Nanobody design against ribosomal silencing factor RsfS

RsfS is a bacterial protein that binds the large ribosomal subunit and keeps it from joining the small one. The site studied here comprised a loop, the strands beside it and a helical stretch near the C terminus. All structures and binding effects described below were predicted by computation, and none was measured in a laboratory.

Target sequence: MAGVSGDTELIKNMIVSIIDQNKGHDIVTFDVQNKTIIAKYMIIASGDSSRHVKALAEHVIKSLKPHDKADVEGMDEGNWVIVNFQGIMVHIFRPEVREYYKIEELWN

Starting nanobody: QVQLQESGGGLVQAGGSLRLSCAASGNIDNINDMGWYRQAPGKEREFVAGILGDITVYADSVKGRFTISRDNAKNTVYLQMNSLKPEDTAVYYCAAAARSVDERYWGQGTQVTVSS

Numbering runs sequentially along each chain, without an antibody scheme. At the start, the binder's CDR1 and CDR3 met the target loop from Gln33 to Ile38, while CDR2 lay against target Ile38, Trp80, Met89, Leu106 and Trp107. Framework Lys63 formed a salt bridge with target Asp71. Each step altered the binder and was compared with the parent, the best design up to that point.

Step 1, N32F in CDR1, was predicted to be neutral. Binder Asn32 had hydrogen-bonded to the backbone of target Lys35, whereas the phenylalanine rested against target Thr36, Leu106 and Trp107. Contacts with target Ile37 grew, but CDR2 lost touch with Leu106, Trp107 and Trp80. Gains and losses may have cancelled, and the starting design remained the parent.

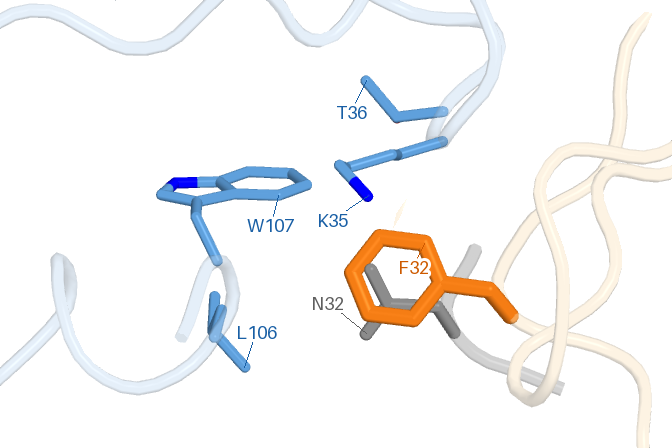
N32F with the old side chain in gray, the new one in orange, and target Lys35, Thr36, Leu106 and Trp107 in blue. Here and below, any dashes link polar atoms that lie close in one sampled model; the text goes by what most predictions agree on, which may be fewer bonds.

In step 2, L32 and F104 were introduced as N32L + R104F, and predicted binding was stronger. Leucine traded the hydrogen bond at position 32 for contact with target Thr36 and Trp107. In CDR3, Arg104 had bonded to the backbone of target Gln33 and Thr36 and touched Ile37; the phenylalanine lay along Asn34, Thr36 and Ile37. Nonpolar coverage of the loop may have outweighed the lost bonds and the same CDR2 losses as in step 1. Neither change could be credited alone, and both were carried forward.

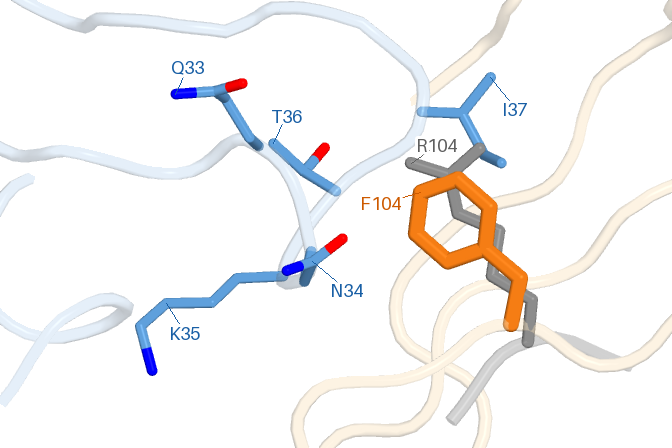
R104F beside target residues Gln33 through Ile37.

A98I, in step 3, left predicted affinity about the same. Ala98 in CDR3 had only grazed target Lys35, and isoleucine made no lasting contact, so the added bulk apparently had nothing to cover. The change was not kept.

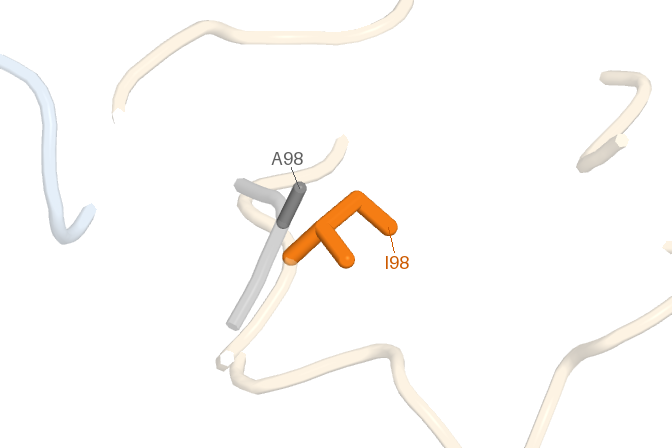
A98I, with no target residue near enough to be drawn.

With F104M in step 4, predicted affinity decreased. Methionine retained target Ile37 but gave up Asn34 and Thr36. A flat, rigid ring probably covered this loop better than a flexible chain could, and Phe104 stayed.

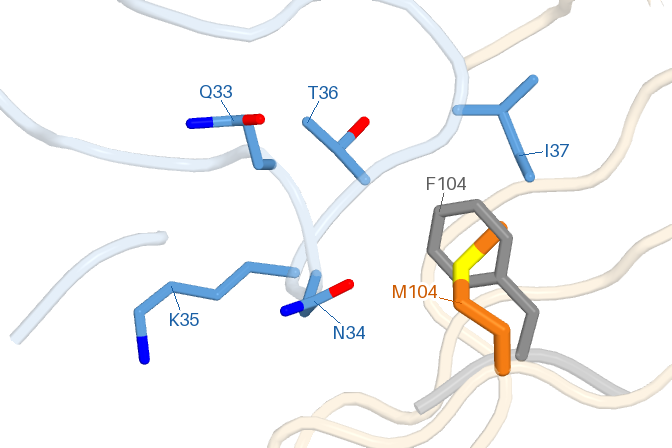
F104M beside target residues Gln33 through Ile37.

Step 5, D33W + F104Y, made the design far less likely to bind, by the model. No reliable complex emerged, so there were no new contacts to read. In the parent, Asp33 of CDR1 sat against target Thr36 and Ile37, hydrogen-bonding to the former and to the backbone of the latter. Tryptophan could hardly reproduce that compact polar fit, although the hydroxyl added at position 104 may also have mattered. The pair was dropped.

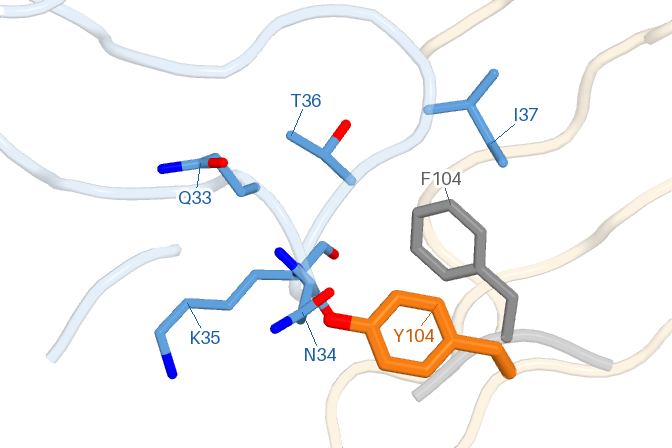
F104Y laid onto the parent's pose, with target residues Gln33 through Ile37.

D33Y + E103D, in step 6, was predicted to be strongly deleterious and was also dropped. The binder again could not be placed with confidence. Binder Glu103 had shared a backbone-to-backbone hydrogen bond with target Asn34, which aspartate could in principle preserve. That made the loss of Asp33 the likelier cause.

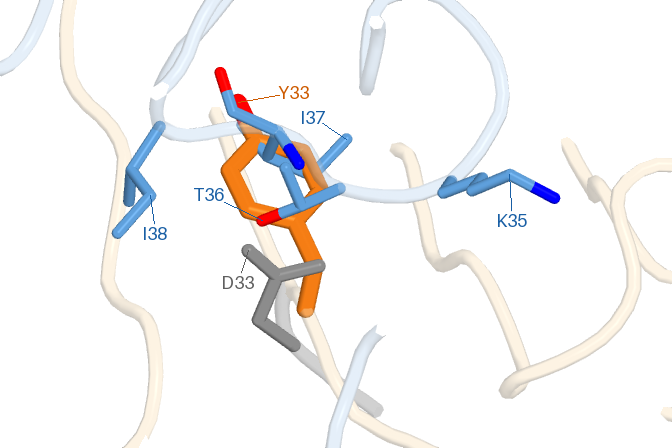
D33Y laid onto the parent's pose, with target Lys35, Thr36, Ile37 and Ile38.

Step 7, G53R in CDR2, was predicted to boost binding. Glycine had made no regular contact. Arginine reached the target helix, hydrogen-bonded to the backbone of Tyr101 and lay against Ile103 and Leu106. Binder Leu52 and Ile55 also regained target Trp107 and Trp80, respectively. A long aliphatic stem with a polar tip seemed to suit a nonpolar patch with a backbone acceptor nearby. This design became the parent.

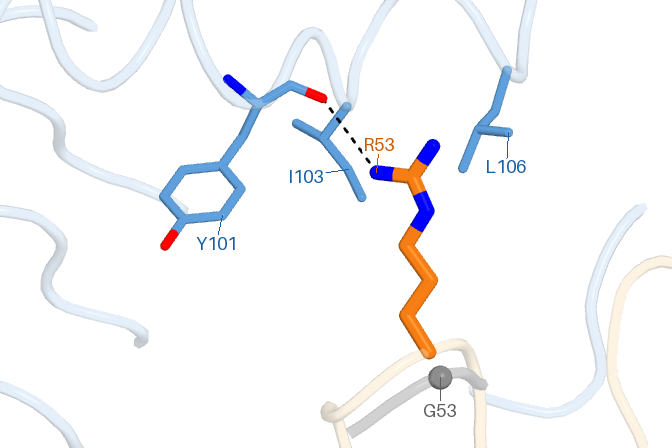
G53R with target Tyr101, Ile103 and Leu106.

Predicted binding was weaker after step 8, R53I. Isoleucine merely brushed target Leu106, losing both Ile103 and the bond to Tyr101. Binder Leu32 and Asp102 also came away from target Thr36 and Lys35, respectively. The short, branched side chain probably lacked the reach, so Arg53 was retained.

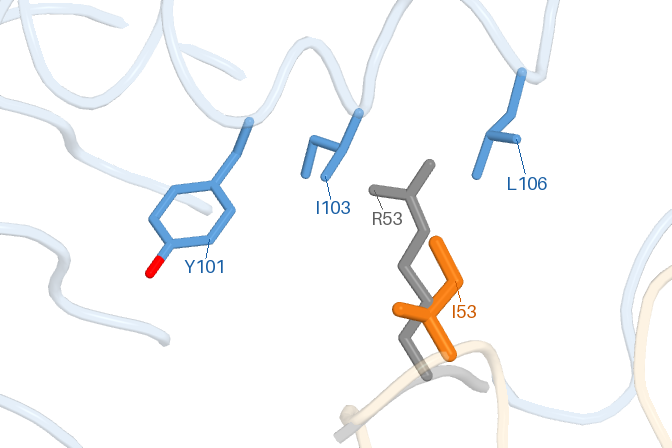
R53I with target Tyr101, Ile103 and Leu106.

In step 9, R53W + T56Y was predicted to be neutral. Tryptophan lacked the arginine's hydrogen bond but spread over target Trp80, Tyr101, Ile103 and Leu106, and the backbone bond from binder Glu103 to target Asn34 was seen again. Position 56 in CDR2 only skimmed target Glu73, before and after. Broad packing may therefore have substituted for the lost bond, but the parent was unchanged.

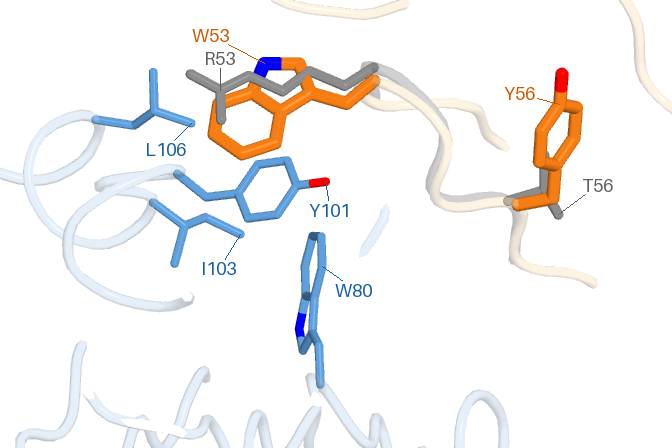
R53W + T56Y with target Trp80, Tyr101, Ile103 and Leu106.

Step 10, L32F + I55V, was predicted to diminish binding sharply. Phenylalanine added target Leu106 to the leucine's contacts, but binder Arg53 lost its bond to target Tyr101. Ile55 in CDR2 had nestled among target Ile38, Trp80, Ile82 and Met89, while valine, one carbon smaller, hardly reached Ile38 and Met89. Underfilling this hydrophobic patch was a plausible cause, though the ring at 32 may have contributed. Neither change was kept.

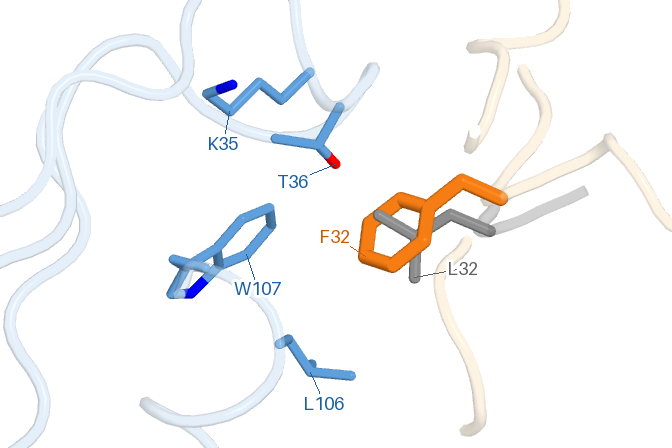
L32F with target Lys35, Thr36, Leu106 and Trp107.

With D33V + F104S in step 11, predicted affinity decreased greatly, and the model found no dependable binding arrangement. Valine could not form the aspartate's side-chain hydrogen bonds, and serine offered little of the ring's surface. Both holds on the target loop were probably weakened, and the pair was discarded.

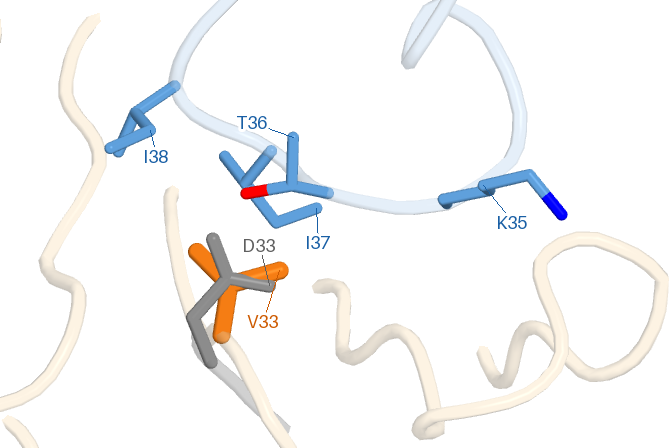
D33V laid onto the parent's pose, with target Lys35, Thr36, Ile37 and Ile38.

L32I + A98L, in step 12, was predicted to be beneficial. Ile32 kept target Trp107 but released Thr36, Leu98 lost the alanine's faint contact with target Lys35, and binder Arg53 moved off target Leu106. The contacts did not explain the gain, nor could it be assigned to either change. Both passed into the new parent.

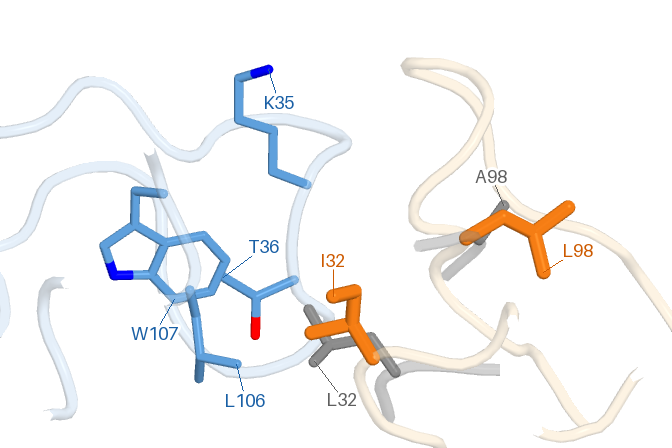
L32I + A98L with target Lys35, Thr36, Leu106 and Trp107.

Step 13, R53I + R99K, gave weaker predicted binding and was set aside. Isoleucine forfeited the bond to target Tyr101 and scarcely met Ile103. In CDR3, lysine lost the marginal contact of Arg99 with target Leu106. In light of step 8, the change at 53 could have been enough to account for this.

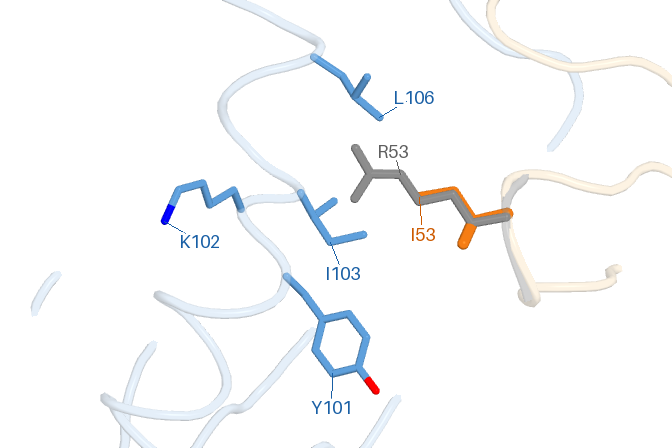
R53I with target Tyr101, Lys102, Ile103 and Leu106.

After I51L + A97P in step 14, the design was less likely to bind, by the model. Position 51 in CDR2 stayed at the fringe of target Ile38. In CDR3, proline extended the alanine's contact with target Thr36 to Lys35 and Ile37. Binder Arg53 regained target Leu106, while binder Asp102 lost target Lys35. Proline may have constrained CDR3 unfavorably, but its effect was not isolated, and the parent stood.

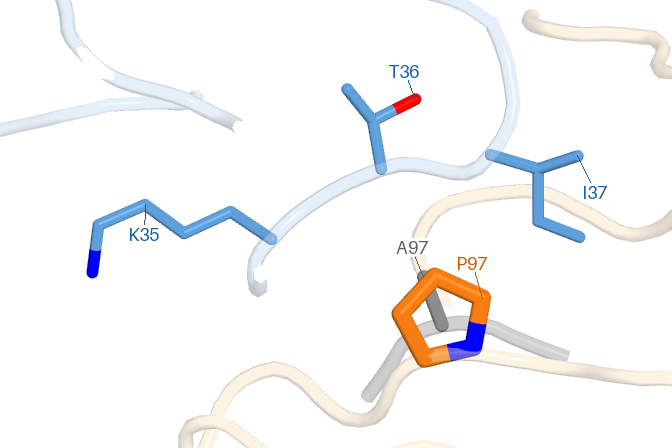
A97P with target Lys35, Thr36 and Ile37.

In step 15, R53I + V101L was predicted to diminish binding. Isoleucine did settle against target Ile103 this time, yet the bond to Tyr101 was gone, as was the contact of binder Asp102 with target Lys35. Position 101 in CDR3 remained peripheral to target Asn34. A small nonpolar contact apparently could not replace the arginine, and the pair was rejected.

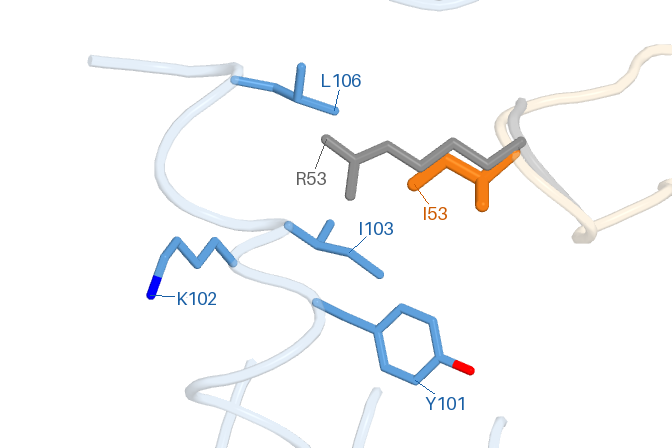
R53I with target Tyr101, Lys102, Ile103 and Leu106.

Predicted binding was far weaker for step 16, D33T + A96I, which yielded no trustworthy complex and was not kept. Threonine can hydrogen-bond, but it lacks the carboxylate's charge and geometry. Ala96 in CDR3 had lightly touched target Ile37, so a larger residue there might also have crowded the loop.

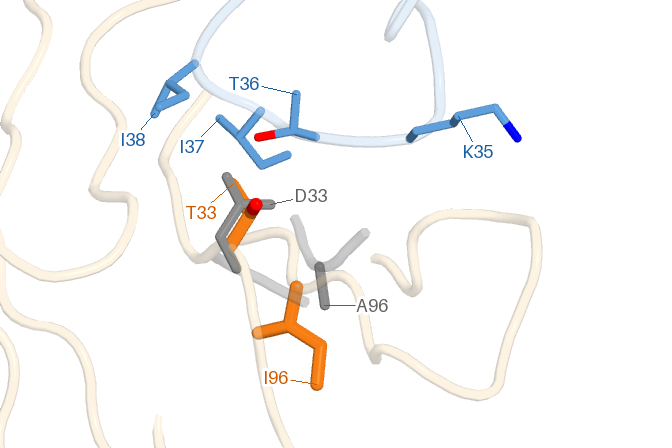
D33T laid onto the parent's pose, with target Lys35, Thr36, Ile37 and Ile38.

Step 17, G35R + R53Y, was predicted to be highly deleterious, and the binder shifted to a different pose. Arg35 in CDR1 hydrogen-bonded to target His67 and the backbone of Ser63. Tyr53 left target Tyr101 and Ile103 to lie against Ile18, Gln21 and Asn22 and bond to His59. Binder Gly35 had sat at the edge of target Ile37, perhaps leaving no room for arginine in the original pose. The parent was retained.

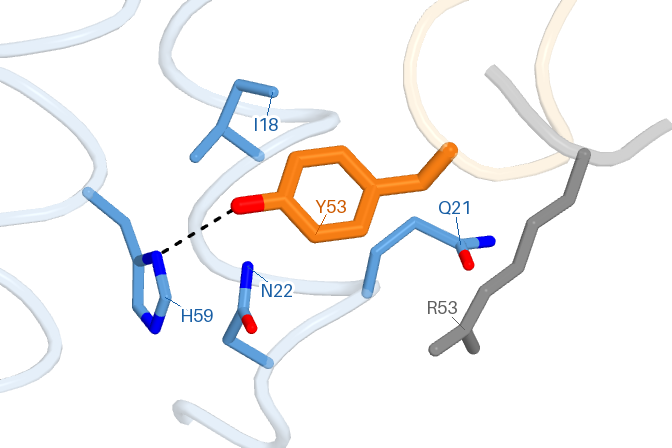
R53Y with target Ile18, Gln21, Asn22 and His59, the old binder being laid onto the new pose.

The best design overall came from step 12 and carried N32I + G53R + A98L + R104F. Its predicted binding was much stronger than that of the starting nanobody, and its interface was modelled with confidence.

Final nanobody: QVQLQESGGGLVQAGGSLRLSCAASGNIDNIIDMGWYRQAPGKEREFVAGILRDITVYADSVKGRFTISRDNAKNTVYLQMNSLKPEDTAVYYCAAALRSVDEFYWGQGTQVTVSS

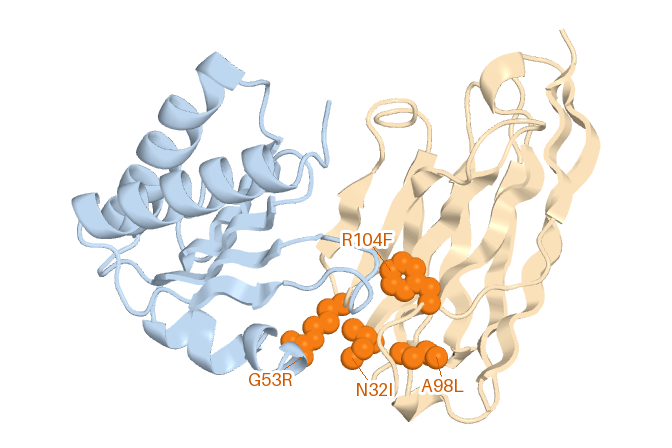
The whole final complex, with the target in pale blue, the binder in pale orange and side chains that differ from the start as orange spheres.

The predictions favored a binder that held the target loop around Thr36 and Ile37 with both hydrogen bonds and nonpolar cover. Binder Asp33 supplied the bonds, and every variant lacking it lost a reliable pose, although each also carried another change. Binder Phe104 supplied a flat ring, with Tyr37, Phe47 and Ala97 lying against the same loop. Salt bridges from binder Asp102 to target Lys35 and from binder Lys63 to target Asp71 completed the interface, though neither residue was varied.

Toward the target's strands and helix, the predictions favored isoleucine at binder position 55 to fill the patch of Ile38, Trp80, Ile82 and Met89, and aliphatic residues at 32 and 52 against Trp107. Position 53 did best with a side chain large enough to reach target Tyr101 and Ile103, either arginine or, about equally in one paired change, tryptophan. The predictions argued against replacing Asp33 and against isoleucine at 53 or methionine at 104. Less certainly, because they were tried only in pairs, they also disfavored valine at 55, proline at 97 and extra bulk at 35 or 96.